# Shaping a minibinder for a baseplate wedge protein

The target is a baseplate wedge protein from unclassified Caudoviricetes, or possibly one domain of it.

Target sequence: MFERFFKMSLLNDTFDDSGYGHEDFKTVIEDHLPILSRADNIDQVINVAPIDAARWEYDFSGLLRFLGVQPQYHWATMRVNGLRSADEYRSDLIQIKIPSKEVIDRLYNYYNTVIRKSAG

Starting minibinder: DIEDLIRELRNSTNEADAIEAYRRILRAALRRIDDDDDDDDDDDDDDDRRRRRRRRRRRRLRRIRRGLWPMLERVIYRLRNENDSSFFFDND

Here is the predicted structure of the unmutated complex.
């Protein structure tokens, strides 16, 4: 299954797992934070055991990988939890809000349909 | 003092104290990394340089955590075995 997922990504010639990390998309996430933070757009609140939270002190991306959150959703998840970077994570925060993947994906599709990208 | 905090971690009598000592060690180590970077970098007028500094900070922190985490694991393992024993023997 894992290998099939990677093969499908290559075969479709769509390579956009880095696209969720573009600064322009981060602006879209920022503009829609109130929507992403609504209770009906939070898929799950994960209660992290204190030792697991301490393991990932100052490394929110590491915590999110540990919780099974795919990398493309890390930025939106950080922002919904009030963090501006992975190194702002403090293990006092043990209730982790996981925003809806469907809403994030819908925002990304919107971003892609209006993208104007200048060549560097 | 990081040495004192390491001693506190080793000698912790409950998980909350162990976790707090671990957190304080990480915070103290991070503060030293930030102080060293500030001394070498008076002016940051380049976004690429700022991104490189952030990546270095993450690598240094990961290295510190890799060395420190096994110490916390041993303490937590010890404390959980002690608590399990105490729990089972309280019925006598």
């Amino acid at each position: 299954m894992f290998e099939r997922f990677f093969k499908m990504s290559l075969l479709n010639d769509t390579f956009d797992d880095s696209g969720y990390g573009h600064e322009d998309f981060k602006t879209v996430i920022e503009d829609h934070l109130p929507i992403l933070s609504r209770a009906d757009n939070i898929d799950q609140v994960i209660n992290v055991a204190p030792i697991d939270a301490a393991r990932w002190e100052y490394d929110f991306s590491g915590l999110l990988r540990f919780l099974g959150v795919q990398p493309q959703y890390h930025w939106a998840t950080m922002r919904v939890n009030g963090l501006r970077s992975a190194d702002e994570y403090r293990s006092d925060l043990i209730q982790i809000k996981i925003p809806s993947k469907e809403v994030i994906d819908r925002l990304y599709n919107y971003y892609n349909t209006v993208i104007r990208k200048s060549a560097g | 003092d990081i040495e004192d905090l390491i001693r506190e971690l080793r000698n912790s009598t409950n998980e909350a104290d162990a976790i707090e000592a671990y957190r304080r060690i990480l915070r103290a180590a991070l503060r030293r990394i930030d102080d060293d970077d500030d001394d070498d970098d008076d002016d940051d007028d380049d976004d690429d340089r700022r991104r490189r500094r952030r990546r270095r900070r993450r690598r240094r922190l990961r290295r510190i955590r890799r060395g420190l985490w096994p110490m916390l694991e041993r303490v937590i393992y010890r404390l959980r075995n002690e608590n399990d024993s105490s729990f089972f023997f309280d019925n006598d």

All structures and binding effects described here come from computation, and none has been measured in an experiment.

## Where helices 2 and 3 meet the target

The first step pairs I19Y, on binder helix 2, with W69E, on helix 3. In the starting design, I19 rests on target P50, and W69 lies against target I51 and R55. Predicted affinity is far lower, and the binder has no reliable placement on the target, so the starting design remains the baseline. Trading a broad indole ring for a carboxylate probably removes important packing, though the bulkier tyrosine may share the blame.

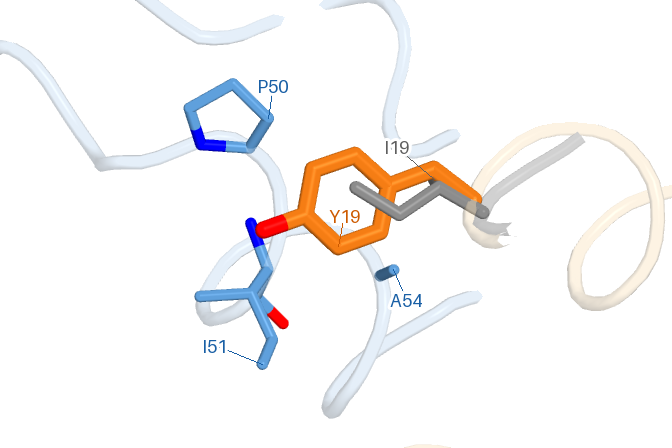
I19Y beside target P50, I51 and A54, with the old side chain in gray, the new one in orange and target residues in blue. Dashes in these pictures mark polar contacts in a single prediction; some don't hold up in repeat predictions, and the text doesn't count them.

Next comes R58L, at a helix 3 arginine that has no lasting contact with the target. Predicted binding is improved, and R58L joins the baseline. The leucine packs against target D59, while binder R27 gains a hydrogen bond to target Y58 and binder R65 settles against target W56. A less flexible, nonpolar side chain here plausibly helps both helices seat.

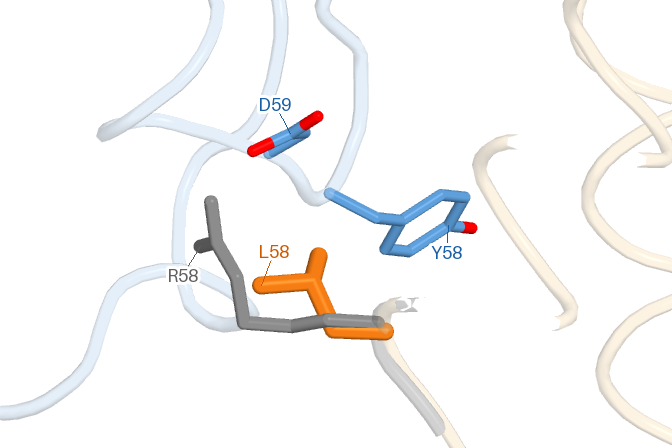
R58L with target Y58 and D59.

R57A and R65E replace two more helix 3 arginines. R57 forms a salt bridge with target D87, and R65 pairs with target D59 while leaning on target W56. The predicted effect is negative, and neither mutation is kept. A57 loses steady contact, and E65 only grazes target A54 and R55. The binder shifts, its R23 trading target E57 for D92 and its R27 losing the bond to target Y58. Removing positive charge opposite acidic residues is the likely cost.

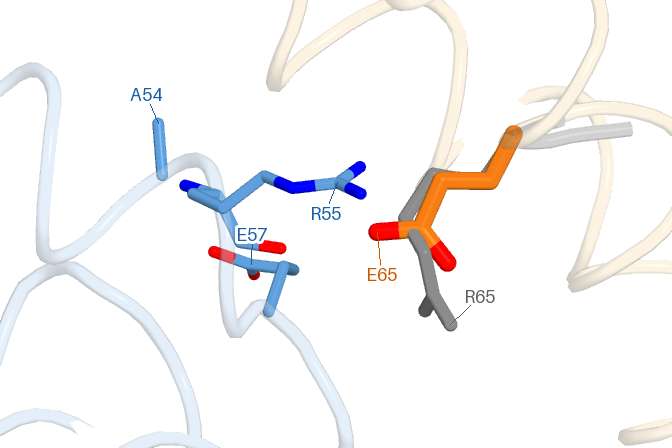
R65E with target A54, R55 and E57.

The following step combines R23I with D47E. On helix 2, R23 makes a salt bridge with target E57 and a hydrogen bond to target S91, whereas D47 on helix 3 has no regular partner. Predicted affinity is higher, and both mutations enter the baseline. I23 packs against target A54 and E57, and E47 still makes no steady contact. That points to the isoleucine, without isolating it: snug packing may be worth more here than polar bonds that compete with water.

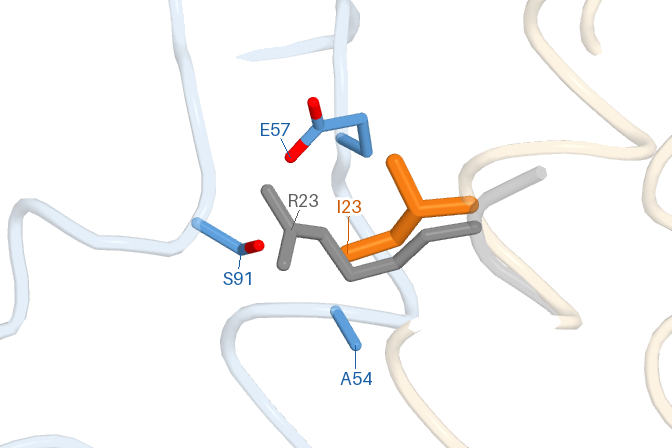
R23I with target A54, E57 and S91.

## The helix 3 face around target R55 and D59

R62Q and W69N both alter helix 3. Binder R62 forms a salt bridge with target D59 and sits near the target's own R65, a like charge, while W69 covers target I51 and R55. Predicted binding is sharply reduced, so the baseline stays. No dependable complex emerges, perhaps because small polar asparagine cannot replace the tryptophan's surface, with the lost charge a possible added cost.

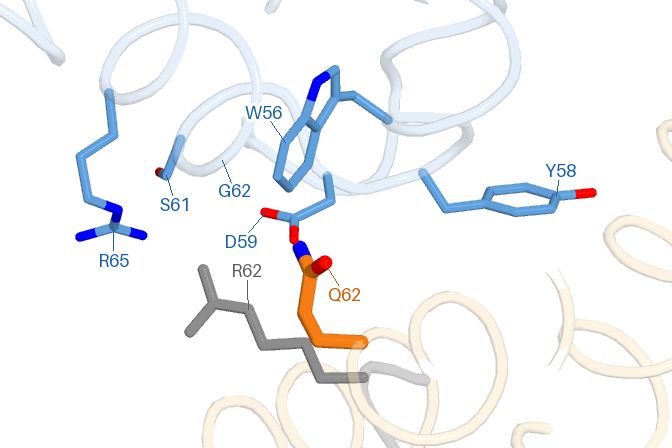
R62Q with target residues including D59, S61, G62 and R65.

R65N comes alone, changing the binder arginine that lies along target R55 and W56 and pairs with target D59. The predicted effect is strongly negative, and the mutation is dropped. The binder no longer finds a well-defined position. Asparagine is both shorter and neutral, which suggests that this site depends on arginine's reach, its charge or both.

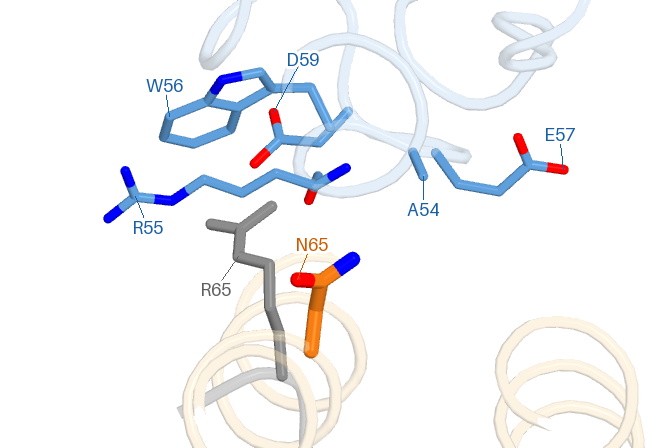
R65N with target A54, R55, W56, E57 and D59.

R65L puts a nonpolar residue in place of that same partner of target D59. With it comes R51Q, at a helix 3 arginine that pairs with target E23 near target K26. Predicted affinity falls far below the baseline, and the docking becomes uncertain. Leucine could offer packing but no salt bridge, so a greasy surface may be insufficient here, although R51Q also gives up a charge pair.

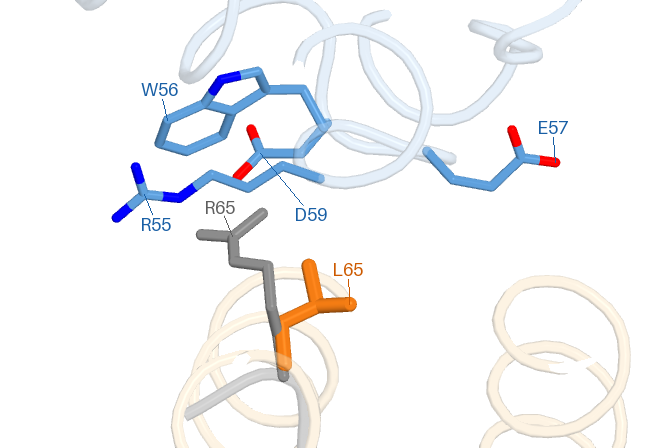
R65L with target R55, W56, E57 and D59.

Two aromatic rings arrive with I23F and R62Y. I23 sits against target A54 and E57, and R62 pairs with target D59. Predicted binding is greatly reduced, and both are set aside. With no trustworthy complex to inspect, the cause is open: phenylalanine may crowd the space that isoleucine fills, and tyrosine cannot maintain the salt bridge.

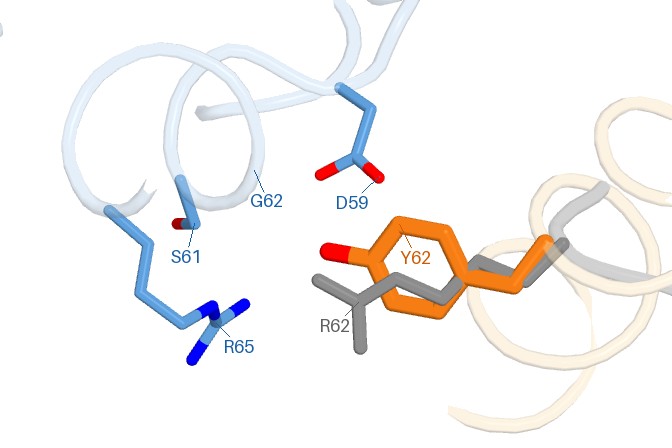
R62Y with target D59, S61, G62 and R65.

R27K is then paired with R62V. On helix 2, R27 forms a salt bridge with target E57 and both touches and hydrogen bonds to target Y58, while R62 engages target D59. The predicted effect is large and negative, leaving the baseline in place. The variant has no convincing bound arrangement. Lysine keeps the charge but lacks arginine's flat, hydrogen-bonding head, and valine is short and neutral, so either could be responsible.

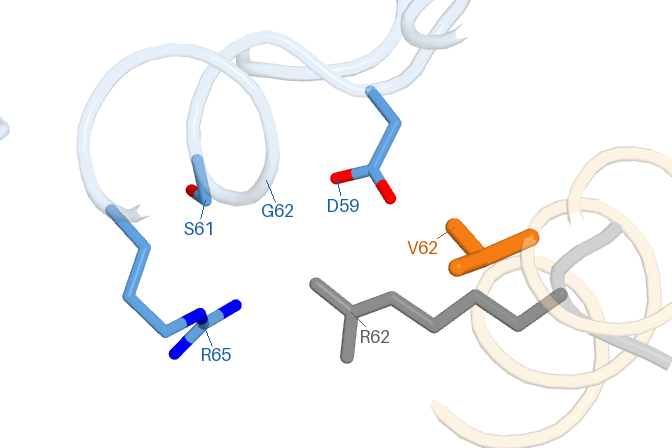
R62V with target D59, S61, G62 and R65.

L58R restores the original arginine where leucine touches target D59, and R65Y puts a ring where the binder meets target R55, W56 and D59. Predicted affinity is much lower, and neither is retained. The binder's placement is again unresolved. Undoing a helpful mutation probably contributes, and tyrosine lacks the positive charge that complements the aspartate.

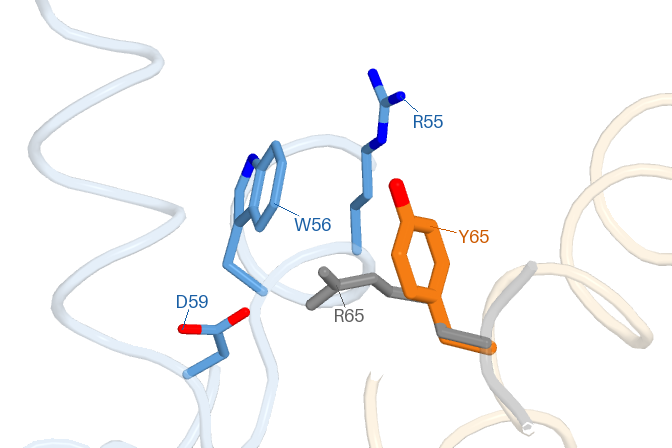
R65Y with target R55, W56 and D59.

W69D changes only the tryptophan that spans target I51 and R55. Predicted binding is severely reduced, and the baseline keeps W69. This mutation alone is enough to leave the complex undefined. The likely reason is that a broad ring can cover isoleucine and the hydrocarbon stem of arginine, as aspartate, asparagine and glutamate cannot. That could account for much of the loss in the earlier pairs involving W69.

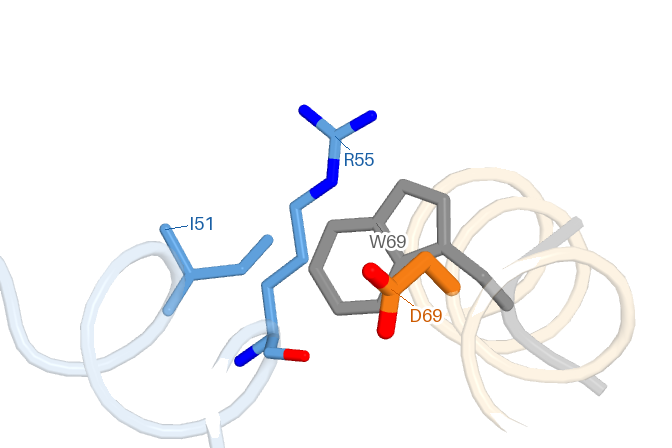
W69D with target I51 and R55.

## Around target Y58

R27Y replaces the binder arginine that links target E57 and Y58. The predicted effect is negative, so R27 stays. The tyrosine still packs against target Y58, and binder Y22 picks up a hydrogen bond to the backbone of target R55. However, the arginine's salt bridge and hydrogen bond are gone, suggesting that packing is only part of this position's job.

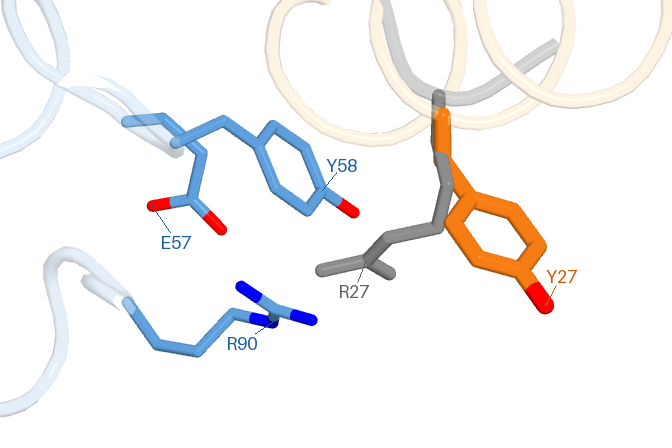
R27Y with target E57, Y58 and R90.

On helix 3, R51H changes the partner of target E23, and L61A shortens a leucine that rests on target Y58. Predicted affinity is lower, and the baseline holds. H51 has no lasting contact. A61 still reaches target Y58, but binder R27 loses its hydrogen bond to that residue. Thinner packing or the missing salt bridge may outweigh new contacts from binder R57 and L58 to target D87 and A86, respectively.

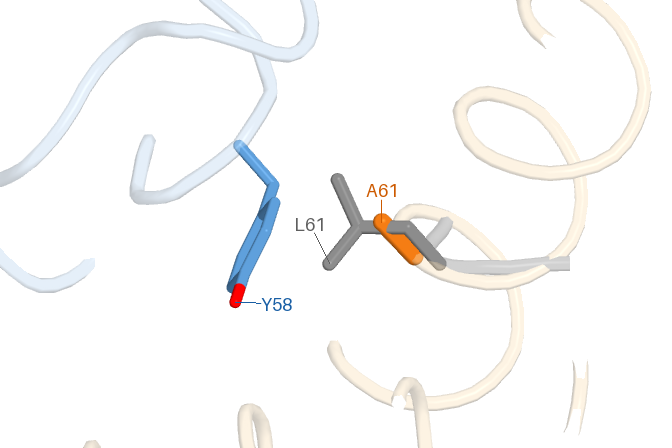
L61A with target Y58.

L26W and L61V enlarge one side chain and shrink another. L26, on helix 2, touches target E57 and Y58, and L61 meets the same tyrosine from helix 3. Predicted binding is reduced, and the pair is discarded. Both new residues keep those partners, while binder R27 again loses its hydrogen bond to target Y58. A poorer fit around the ring is plausible, but the contacts explain little.

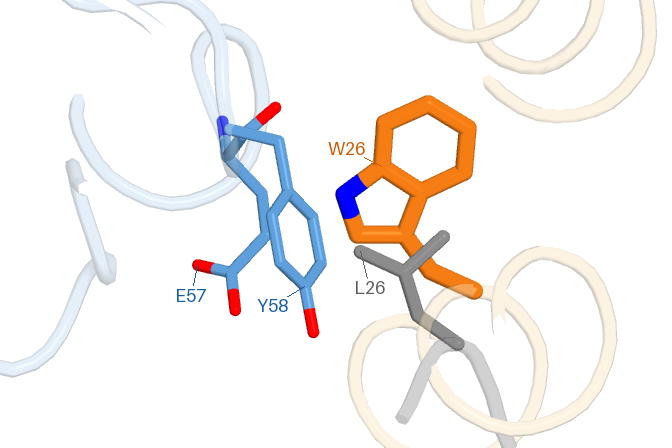
L26W with target E57 and Y58.

## Along both helices, from target P50 to D59

I19K introduces a charge where the binder now touches target P50 and I51, and R62Q removes one opposite target D59. Predicted affinity is lower than for the baseline, which stands. K19 contacts target A54 instead, and Q62 only brushes target D59 and R65. Binder Y22 and L72 gain packing on target R55 and I51, respectively. Either mutation could explain the decline. Since the complex survives with R62Q here, W69N looks like the larger problem in their earlier pairing.

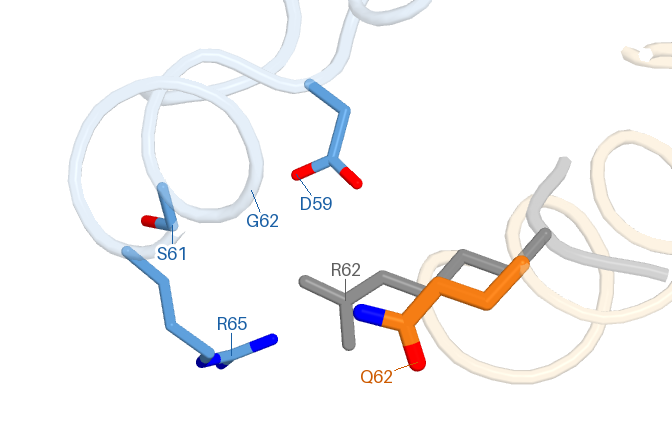
R62Q with target D59, S61, G62 and R65.

L58V trims the binder leucine that lies against target D59. The predicted effect is strongly negative, and L58 is retained. Valine makes no steady contact with the target. Its shorter reach and weaker preference for helices may both matter, though the lost contact alone hardly explains so large a drop.

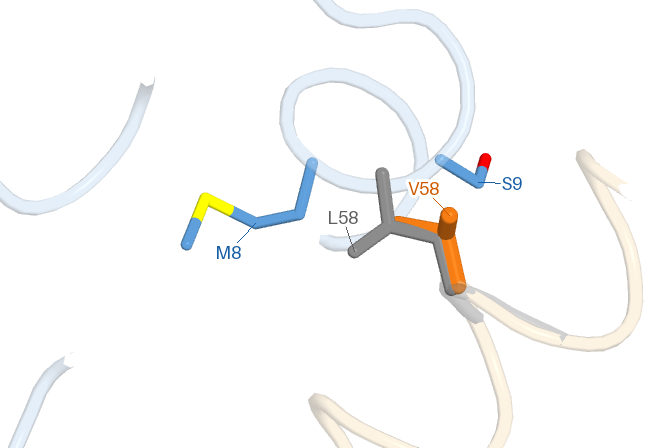
L58V with target M8 and S9.

Y22M swaps out a helix 2 tyrosine that only skims target A54 and R55. Predicted binding is greatly reduced, so the tyrosine remains. The variant has no reliable position on the target, a result those light contacts do not explain. The rigid ring may help shape the binding face in a way that flexible methionine cannot.

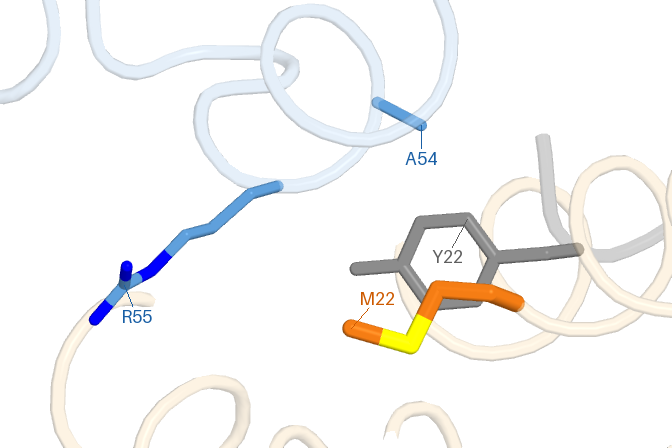
Y22M with target A54 and R55.

L30V on helix 2 and L61I on helix 3 change two leucines that both touch target Y58. Predicted affinity is higher, and the pair joins the baseline. Both new residues still contact the tyrosine, but their neighbors rearrange. Binder R27 gives up its hydrogen bond to target Y58, gaining a salt bridge with target D92 and packing against target R90. Binder L58 moves from target D59 to D87, and binder R65 leaves target W56. The reshaped cluster may let the helices settle better, though neither mutation can be credited alone.

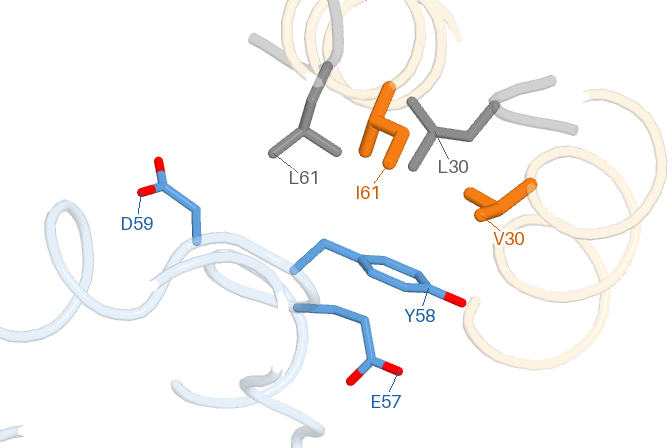
L61I and L30V with target E57, Y58 and D59.

E15V changes a helix 2 glutamate with no regular target contact, while I76L alters a helix 3 residue resting on target I51. The predicted effect is negative, and neither is carried forward. V15 makes no steady contact, L76 still touches target I51, and binder R57 comes close to the like-charged target R90. That repulsion might contribute, but the contacts at the mutated sites offer no clear explanation.

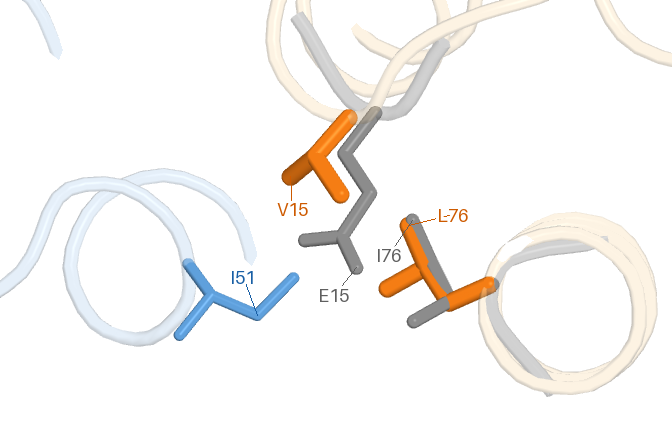
I76L and E15V with target I51.

## What this target wants from a binder

The best design overall carries R23I, L30V, D47E, R58L and L61I. Its predicted binding is much improved over the start, and its interface is modelled with confidence.

Final sequence: DIEDLIRELRNSTNEADAIEAYIRILRAAVRRIDDDDDDDDDDDDDEDRRRRRRRRRLRRIRRIRRGLWPMLERVIYRLRNENDSSFFFDND

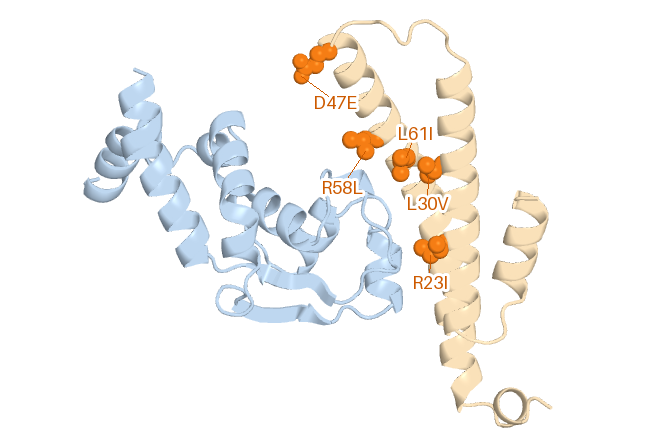
The whole final complex, with the target in pale blue, the binder in pale orange and side chains that differ from the start as orange spheres.

The predictions favor nonpolar cover for the target's helical patch at P50, I51, A54 and R55, supplied by binder I19, Y22, I23, W69 and I76. The clearest evidence is for keeping tryptophan at 69 and tyrosine at 22. Around target Y58, they favor medium-sized aliphatic side chains: binder L26, V30 and I61, although these positions were only changed in pairs. At binder position 58, which ends up against target D87, leucine does better than arginine or valine.

Beside this packing, the predictions favor arginines that reach the target's acids. Binder R27 pairs with target E57 and D92, and binder R57 with target D87. Binder R65 pairs with target D59 and hydrogen bonds to the backbone of target R55 and E57. Keeping binder R51 and R62 is also prudent, though neither was changed alone and neither is among the final contacts.

The changes to avoid, by these predictions, are small polar or acidic residues at binder position 69, neutral or acidic replacements at 65, and possibly large rings at 23 and 26. Individual contacts are an imperfect guide to what can go: predicted affinity rises in the step that gives up the salt bridge of binder R23, yet falls steeply when the lightly touching Y22 is replaced.